# Designing a minibinder for an IPExxxVDY family protein

A tyrosine on a helix is the landmark of this site, with a phenylalanine one turn away and an arginine-bearing loop nearby. The target is an IPExxxVDY family protein from Flavobacteriales, possibly just one domain of it.

Target sequence: MPKHVLLSNELEDKGKIIAIHCALELFDLAYKINSSLNLRLYRCDLDISFKKNKEKYMVYKNSESEKGLSVWLYSNSFIDSNLNKTSQLLFSEEAVERSLMPEFPKVDYLLKLIGEEKFLKPFLKSISLINEVSSCYLVQENKIKSKNNLIFD

Starting binder, 66 residues: MDENLRLLKAVKVGDKTYFFYYDKKLKLISVFVRDKNGNMEYEGDFTKEETEKLMKKKGIDVKLEV

Computed backbone of the complex, before any changes:
Amino acid sequence: MPKHVLLSNELEDKGKIIAIHCALELFDLAYKINSSLNLRLYRCDLDISFKKNKEKYMVYKNSESEKGLSVWLYSNSFIDSNLNKTSQLLFSEEAVERSLMPEFPKVDYLLKLIGEEKFLKPFLKSISLINEVSSCYLVQENKIKSKNNLIFD
Amino acid sequence: MDENLRLLKAVKVGDKTYFFYYDKKLKLISVFVRDKNGNMEYEGDFTKEETEKLMKKKGIDVKLEV
Repeated sequence: MPKHVLLSNELEDKGKIIAIHCALELFDLAYKINSSLNLRLYRCDLDISFKKNKEKYMVYKNSESEKGLSVWLYSNSFIDSNLNKTSQLLFSEEAVERSLMPEFPKVDYLLKLIGEEKFLKPFLKSISLINEVSSCYLVQENKIKSKNNLIFD
Repeated sequence: MDENLRLLKAVKVGDKTYFFYYDKKLKLISVFVRDKNGNMEYEGDFTKEETEKLMKKKGIDVKLEV
């Protein structure tokens, strides 16, 4: 039996990435997802961080779930205020917005979902029914370039 | 505020204020936190026992009546 050795963790390759467009702050979205989907997302003590640009991205993940789903919810946007602390930066549009997944810079939040395929469509439907969510959709795998940025634990 | 939520208690821990809401729909305690700047955070939904244990690790004995 041939054994495939891929560039990344096989478990991580199985996760689906959902893009969420929502004007709520992440804390409020996380609460509404818990309430609407009967999940137990909790705020992770540590953010996803990158030392090069001092980027930090907030993360929620589920506790053990009776539905057999593993869920991570991520901030996608970071505003680099360190570039604005001089008077020169205050006069320009030089506040640098960075993204956890740079290939999707306009996405507000990202959600990684691991579980049986049959749960995907109901999951998307449930998120889309949250009034403050303007859209959510499965990201096409061939457009994903920064999936390793979503590795957390 | 969400109609499913009922405030049980608010407790100050250092510069932060913890708000413990009972969520009637989930039958869990929704824990929100306001920092010194007024920014809100949401810790998650926990059982009464999980909530009390978490707060005890922060040095606060909280009793929550549901």

Every structure and binding verdict here comes from computation, not experiment. Each variant is built on the running best and compared with it. Mutations are always in the binder, and residues belong to the binder unless marked as the target's.

1. D2V+F32E. Loop residue D2 hydrogen-bonds to and rests against target Y31, while F32, on strand 3, lies against target F27 and Y31. Does this variant bind more tightly than the running best, the starting design? Prediction: no, far less tightly. No reliable docking emerges. Putting a charge against two aromatic rings is probably costly, though valine also gives up a hydrogen bond.

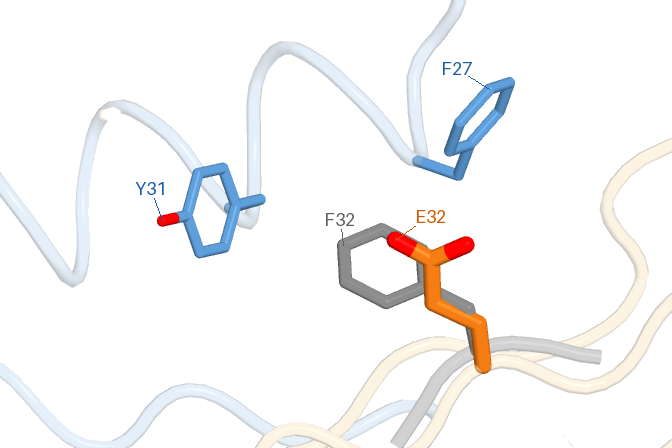
F32E overlaid on the earlier pose near target F27 and Y31, with the old side chain gray, the new one orange and target residues blue. Here and below, any dashes link polar atoms that lie close in one sampled model; the text follows the consensus of the predictions, so the two can differ.

2. D2A+M40Q. D2 has its hydrogen bond to target Y31, and M40, on strand 4, touches target F27. How does the pair change binding? Prediction: it erodes binding. Both new residues keep their neighbors, but alanine cannot make the hydrogen bond, and K25 loses its own to the backbone of target S35. Those polar losses may explain the decline.

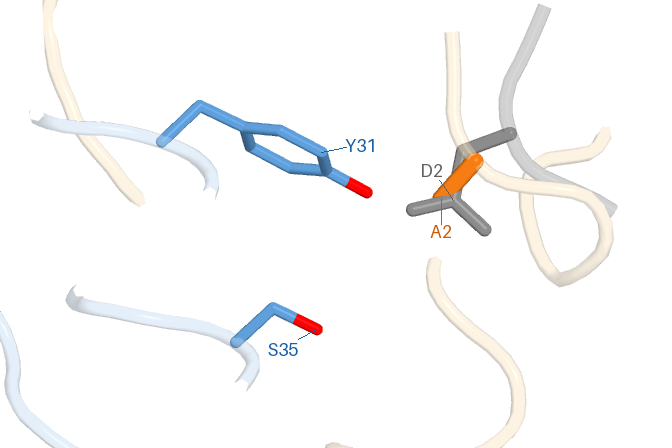
D2A with target Y31 and S35.

3. K25V+E41H. Loop residue K25 hydrogen-bonds to the backbone of target S35, and E41, on strand 4, grazes target F27. Does the variant retain, exceed or fall short of the running best's binding? Prediction: it falls short. The binder docks differently, with H41 against target Y137 and V25 finding no lasting partner. Either mutation could have unsettled the original arrangement.

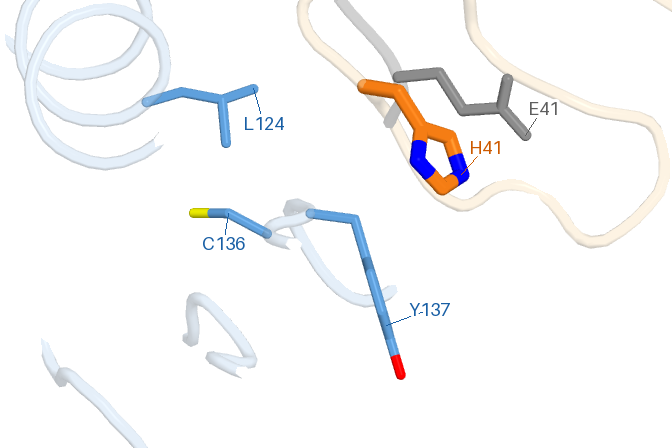
E41H near target L124, C136 and Y137, with the old binder overlaid on the new pose.

4. S30N+F32M. On strand 3, S30 brushes target Y31 and F32 meets both target F27 and Y31. Is binding tighter? Prediction: no, much weaker. The binder finds no dependable position. Methionine is hydrophobic but lacks a flat ring, which may matter here, although S30N could share the blame.

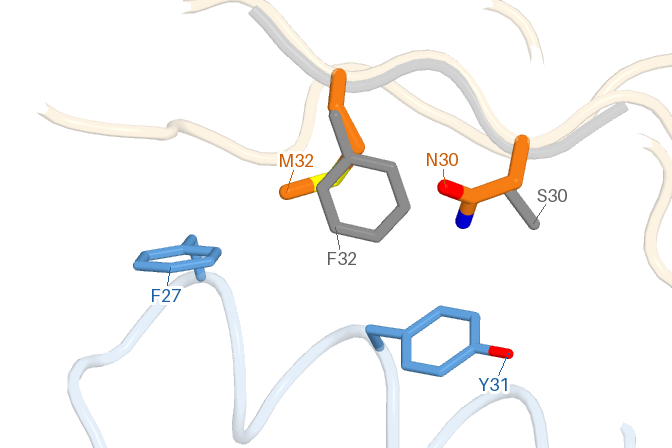
S30N+F32M overlaid on the earlier pose beside target F27 and Y31.

5. L5M+T47N. L5, on strand 1, leans on target Y31, and loop residue T47 only skims target R40. What happens to binding? Prediction: it erodes sharply. M5 and N47 keep much the same contacts, while D2 loses its hydrogen bond to target Y31. So small a change does not readily explain so large a drop.

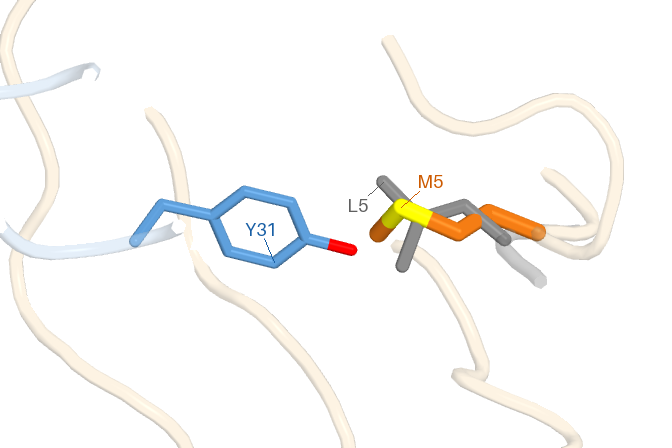
L5M beside target Y31.

6. M40S. The methionine sits against target F27. Does the variant match, beat or trail the running best? Prediction: it roughly matches it. Serine still touches target F27, suggesting that a long hydrophobic side chain is not essential here. With no clear gain, M40 stays.

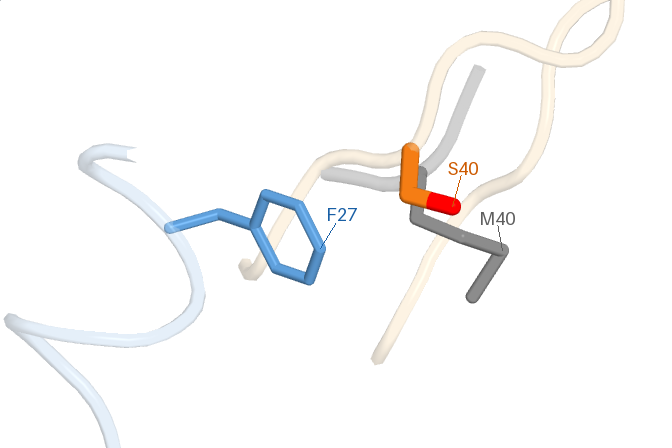
M40S beside target F27.

7. E41W. The glutamate makes only glancing contact with target F27. Does tryptophan bind more tightly? Prediction: no, far less tightly. W41 merely brushes target F27, R43 and Y60. The large ring apparently finds nowhere to settle, and it removes a negative charge near a target arginine.

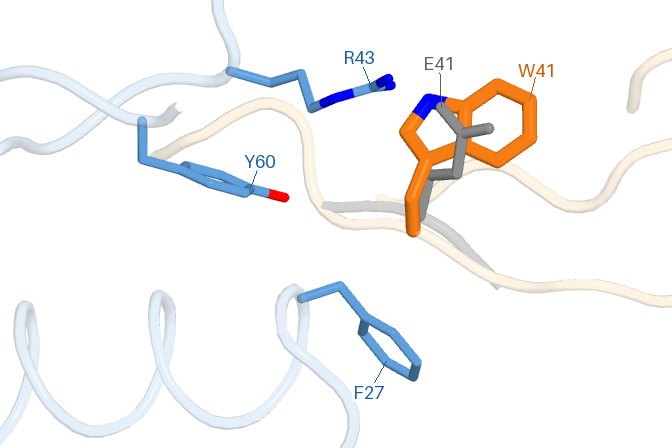
E41W with target F27, R43 and Y60.

8. D23V+L28E. D23, on strand 2, hydrogen-bonds to target Y31, and L28, on strand 3, rests against target R40. What does the pair do to binding? Prediction: it erodes it severely. No trustworthy complex forms. Glutamate might seem a natural partner for arginine, but the variant sacrifices both a hydrogen bond and a hydrophobic side chain, and their effects cannot be separated.

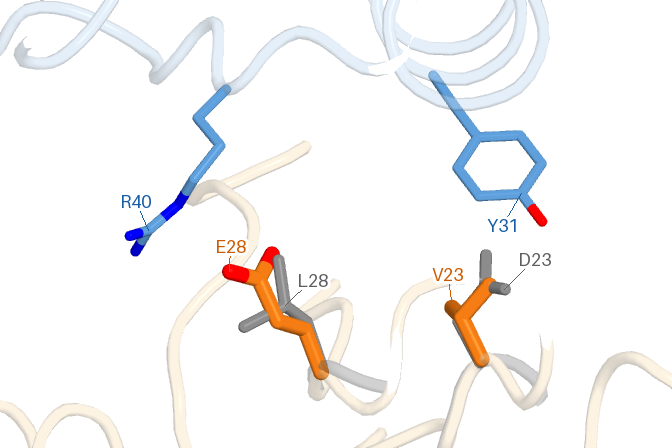
D23V+L28E overlaid on the earlier pose near target Y31 and R40.

9. D2L+G44V. D2 hydrogen-bonds to target Y31, while G44, on strand 4, lightly touches target L41 and Y42. Is binding retained, exceeded or reduced? Prediction: it is reduced. The binder adopts another pose, in which V44 meets target Y31 and L2 has no stable contact. A side chain at position 44 may crowd the original fit, though D2's hydrogen bond is also gone.

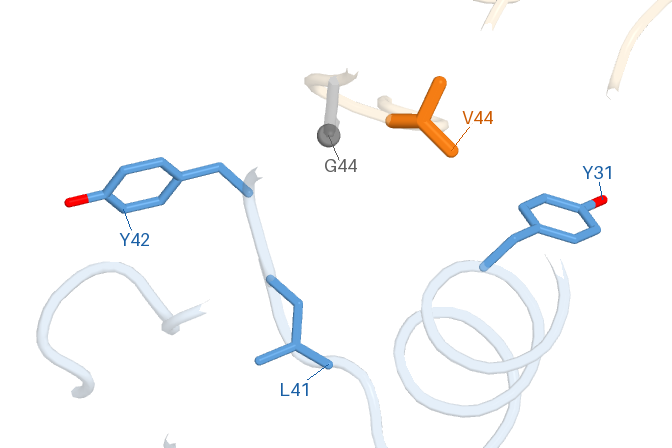
G44V with target Y31, L41 and Y42.

10. E43M. On strand 4, E43 forms a backbone-to-backbone hydrogen bond with target R43. Does the variant bind more tightly? Prediction: yes, more tightly. M43 keeps that bond. Nearby, E41 now lies against target R43 and hydrogen-bonds to target Y60, although D23 loses its bond to target Y31. Removing one glutamate may free the arginine to engage the other. E43M joins the running best.

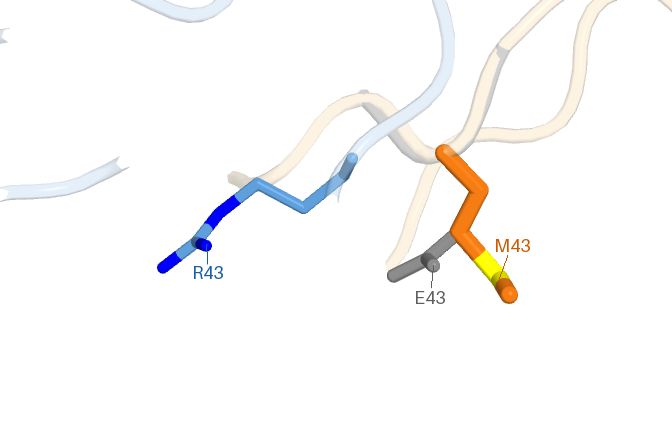
E43M beside target R43.

11. F32L. The phenylalanine lies against target F27 and Y31. How does leucine change binding? Prediction: it erodes it badly. L32 holds no consistent contact, the binder shifts, and E41 loses its hydrogen bond to target Y60. This single mutation suggests that hydrophobicity alone is insufficient and that the ring's shape and reach matter, consistent with the glutamate and methionine variants.

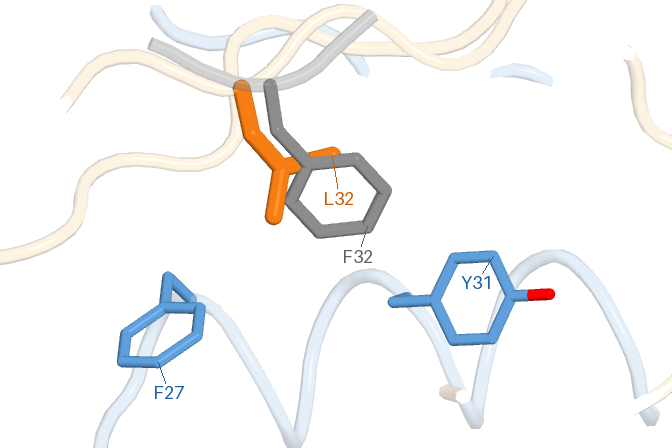
F32L with target F27 and Y31.

12. D45W+E50W. The backbone of D45, on strand 4, hydrogen-bonds to target R40, and E50, on the helix, forms a salt bridge with the same arginine. Where does the variant stand against the running best? Prediction: far short of it. The docking becomes unreliable. Tryptophan cannot supply the salt bridge, and two bulky rings may overcrowd this polar edge.

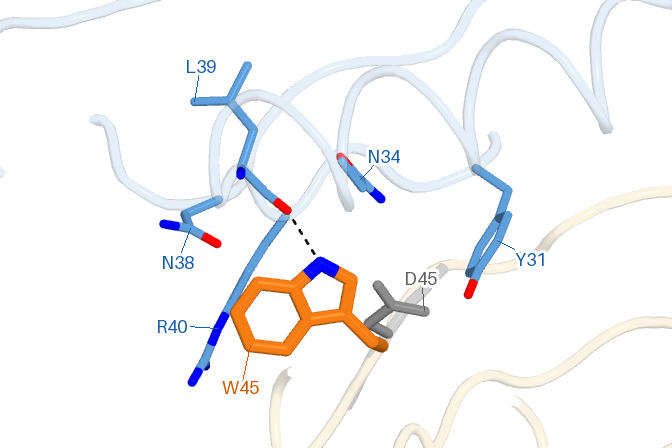
D45W with target Y31, N34, N38, L39 and R40.

13. G44Y. The glycine just reaches target L41 and Y42. Is the tyrosine variant a tighter binder? Prediction: no, a much weaker one. As with valine, the pose changes and the new side chain lands on target Y31. Glycine probably lets strand 4 approach the target loop more closely than these larger residues allow.

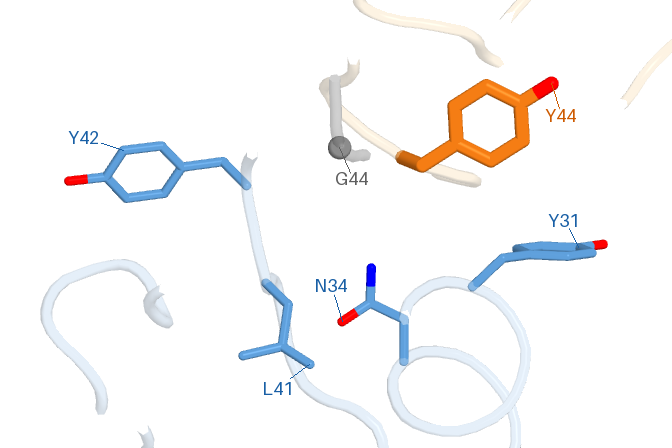
G44Y with target Y31, N34, L41 and Y42.

14. Y42R+D45P. Binder Y42, on strand 4, nestles among target F27, A30, Y31 and Y60, hydrogen-bonds to target N34, and bonds to target Y60 through a backbone hydrogen bond. D45's backbone bonds to target R40. What is the effect on binding? Prediction: a steep loss. No convincing complex remains. Arginine is a poor mimic of the ring, and proline lacks a backbone NH and disrupts strands, so either could be responsible.

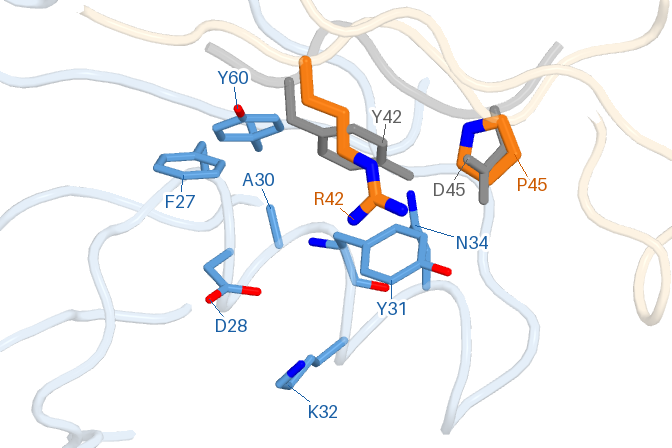
Y42R+D45P overlaid on the earlier pose near target F27, A30, Y31, N34 and Y60.

15. Y42H+T47V. Binder Y42 sits among the target's aromatic rings and hydrogen-bonds to target N34, while T47 grazes target R40. Does the variant keep, surpass or fall below the running best's binding? Prediction: it falls far below. The binder cannot be placed with confidence. Histidine is probably too short and polar to stand in for tyrosine, though T47V is not tested alone.

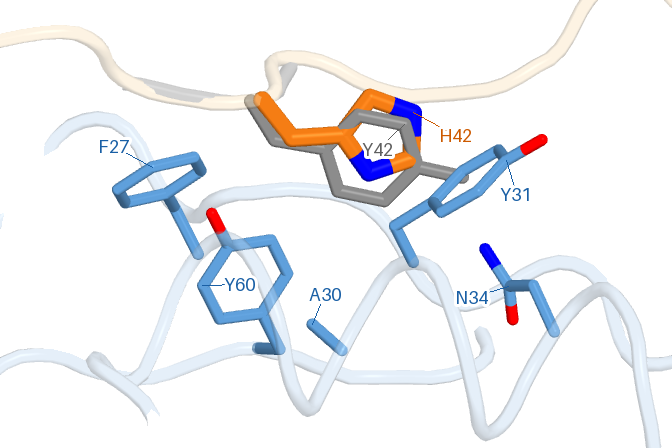
Y42H overlaid on the earlier pose with target F27, A30, Y31, N34 and Y60.

16. E41D+F46R. E41 now rests against target R43, forms a salt bridge with it and hydrogen-bonds to target Y60. F46, on strand 4, touches target Y42. Is binding tighter? Prediction: yes, tighter. D41 and R46 preserve these contacts, and D23 regains its hydrogen bond to target Y31. The shorter acid may hold its partners with less flexibility, and arginine can lie well against an aromatic ring, but neither can be credited alone. Both carry forward.

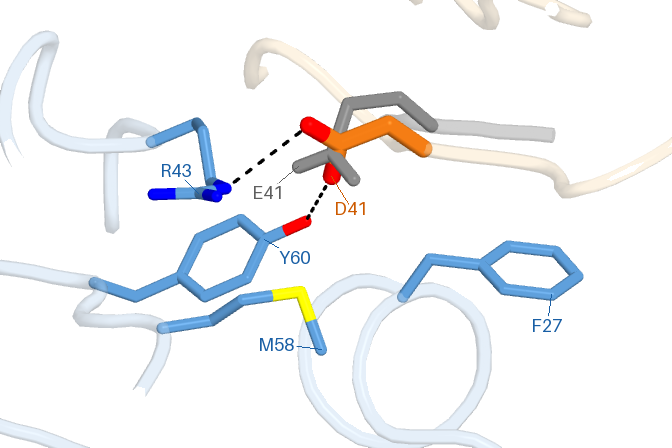
E41D with target F27, R43, M58 and Y60.

17. D41E+G44H. D41 engages target R43 and Y60, and G44 lies close to target L41 and Y42. How does binding respond? Prediction: it erodes heavily. No credible docking is found. Glutamate at 41 served in earlier designs, whereas every replacement of G44 has accompanied a decline, so histidine is the likelier cause.

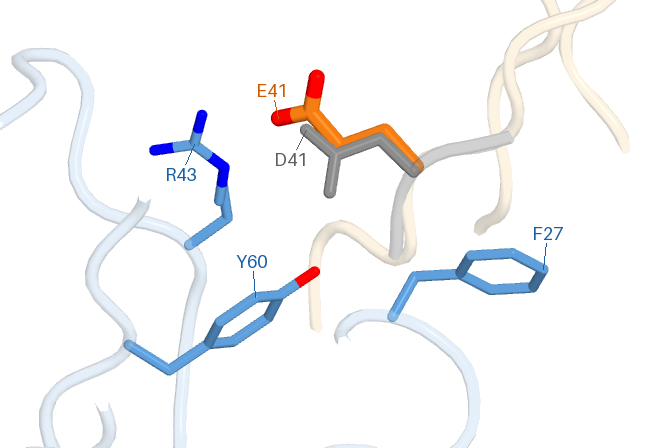
D41E with target F27, R43 and Y60.

18. Y42W. The binder's tyrosine contacts target F27, A30, Y31 and Y60 and hydrogen-bonds to target N34. Does tryptophan retain, exceed or fall short of its binding? Prediction: it falls far short. W42 keeps the same neighbors and the backbone bond to target Y60, but the hydrogen bond to target N34 disappears, as does D23's to target Y31. Together with the arginine and histidine variants, this suggests a spot suited to tyrosine's size and hydroxyl.

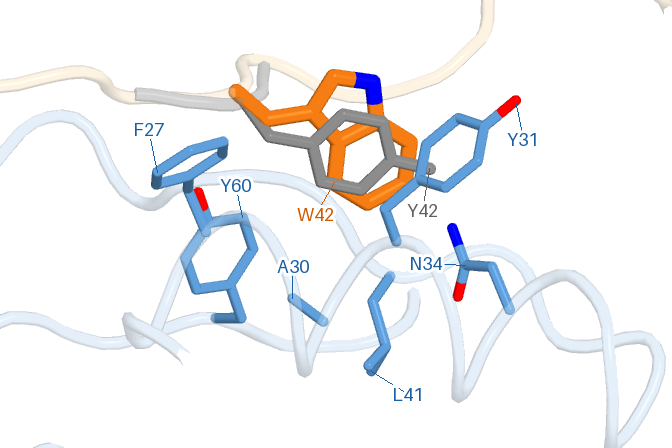
Y42W with target F27, A30, Y31, N34, L41 and Y60.

19. L26M+D45S. In the running best, loop residue L26 only brushes target S35 and N38, and D45's backbone hydrogen-bonds to target R40. Does the variant bind more tightly? Prediction: yes, more tightly. M26 settles against target Y31, N34 and S35, while S45 keeps the backbone bond. Methionine's longer reach along the helix is a plausible reason, though serine may contribute too. Both mutations are kept.

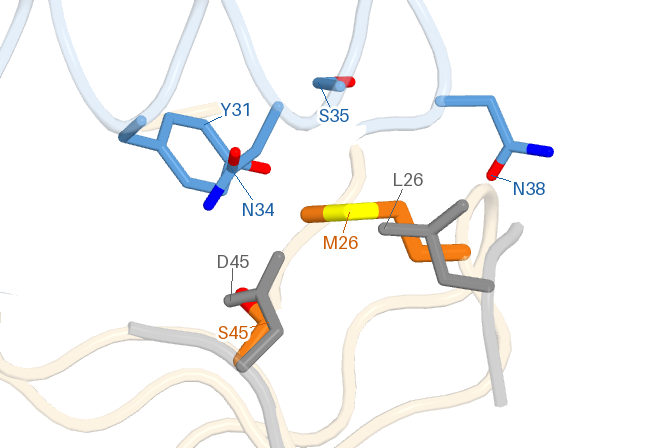
L26M+D45S with target Y31, N34, S35 and N38.

The best design overall carries L26M+E41D+E43M+D45S+F46R. It has a confidently modelled interface and is predicted to bind far better than the start.

Final binder: MDENLRLLKAVKVGDKTYFFYYDKKMKLISVFVRDKNGNMDYMGSRTKEETEKLMKKKGIDVKLEV

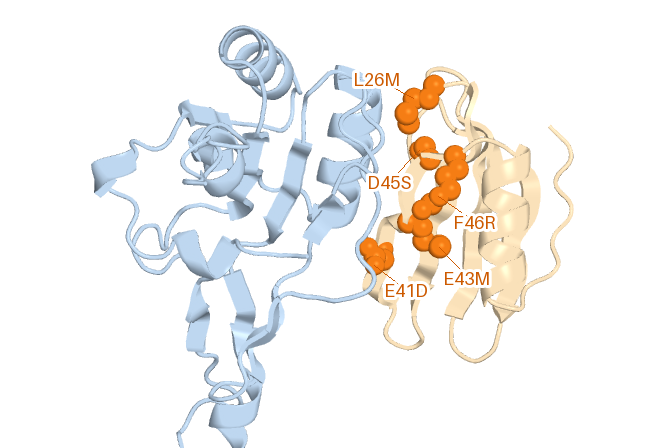
The whole final complex, with the target pale blue, the binder pale orange and the side chains that differ from the start as orange spheres.

## What this target wants

The predictions favor an aromatic core: binder F32 against target F27 and Y31, and binder Y42 among the same rings, hydrogen-bonded to target N34. Around target Y31, they favor keeping D2, L5 and D23, with M26 reaching along the helix and K25 bonding to target S35, although these positions are only tested in pairs.

Along strand 4, the favored pattern is an acid at 41 for target R43 and Y60, methionine rather than glutamate at 43, and glycine at 44. Positions 43 and 45 bind through their backbones. The best design pairs S45 with R46, which lies on target Y42, and keeps E50's salt bridge to target R40. Position 40 tolerates serine as well as methionine.

The predictions argue against replacing F32 or binder Y42, even with chemically similar residues, and against adding bulk at 41 or 44. Variants with proline at 45, or tryptophans at 45 and 50, also fare poorly.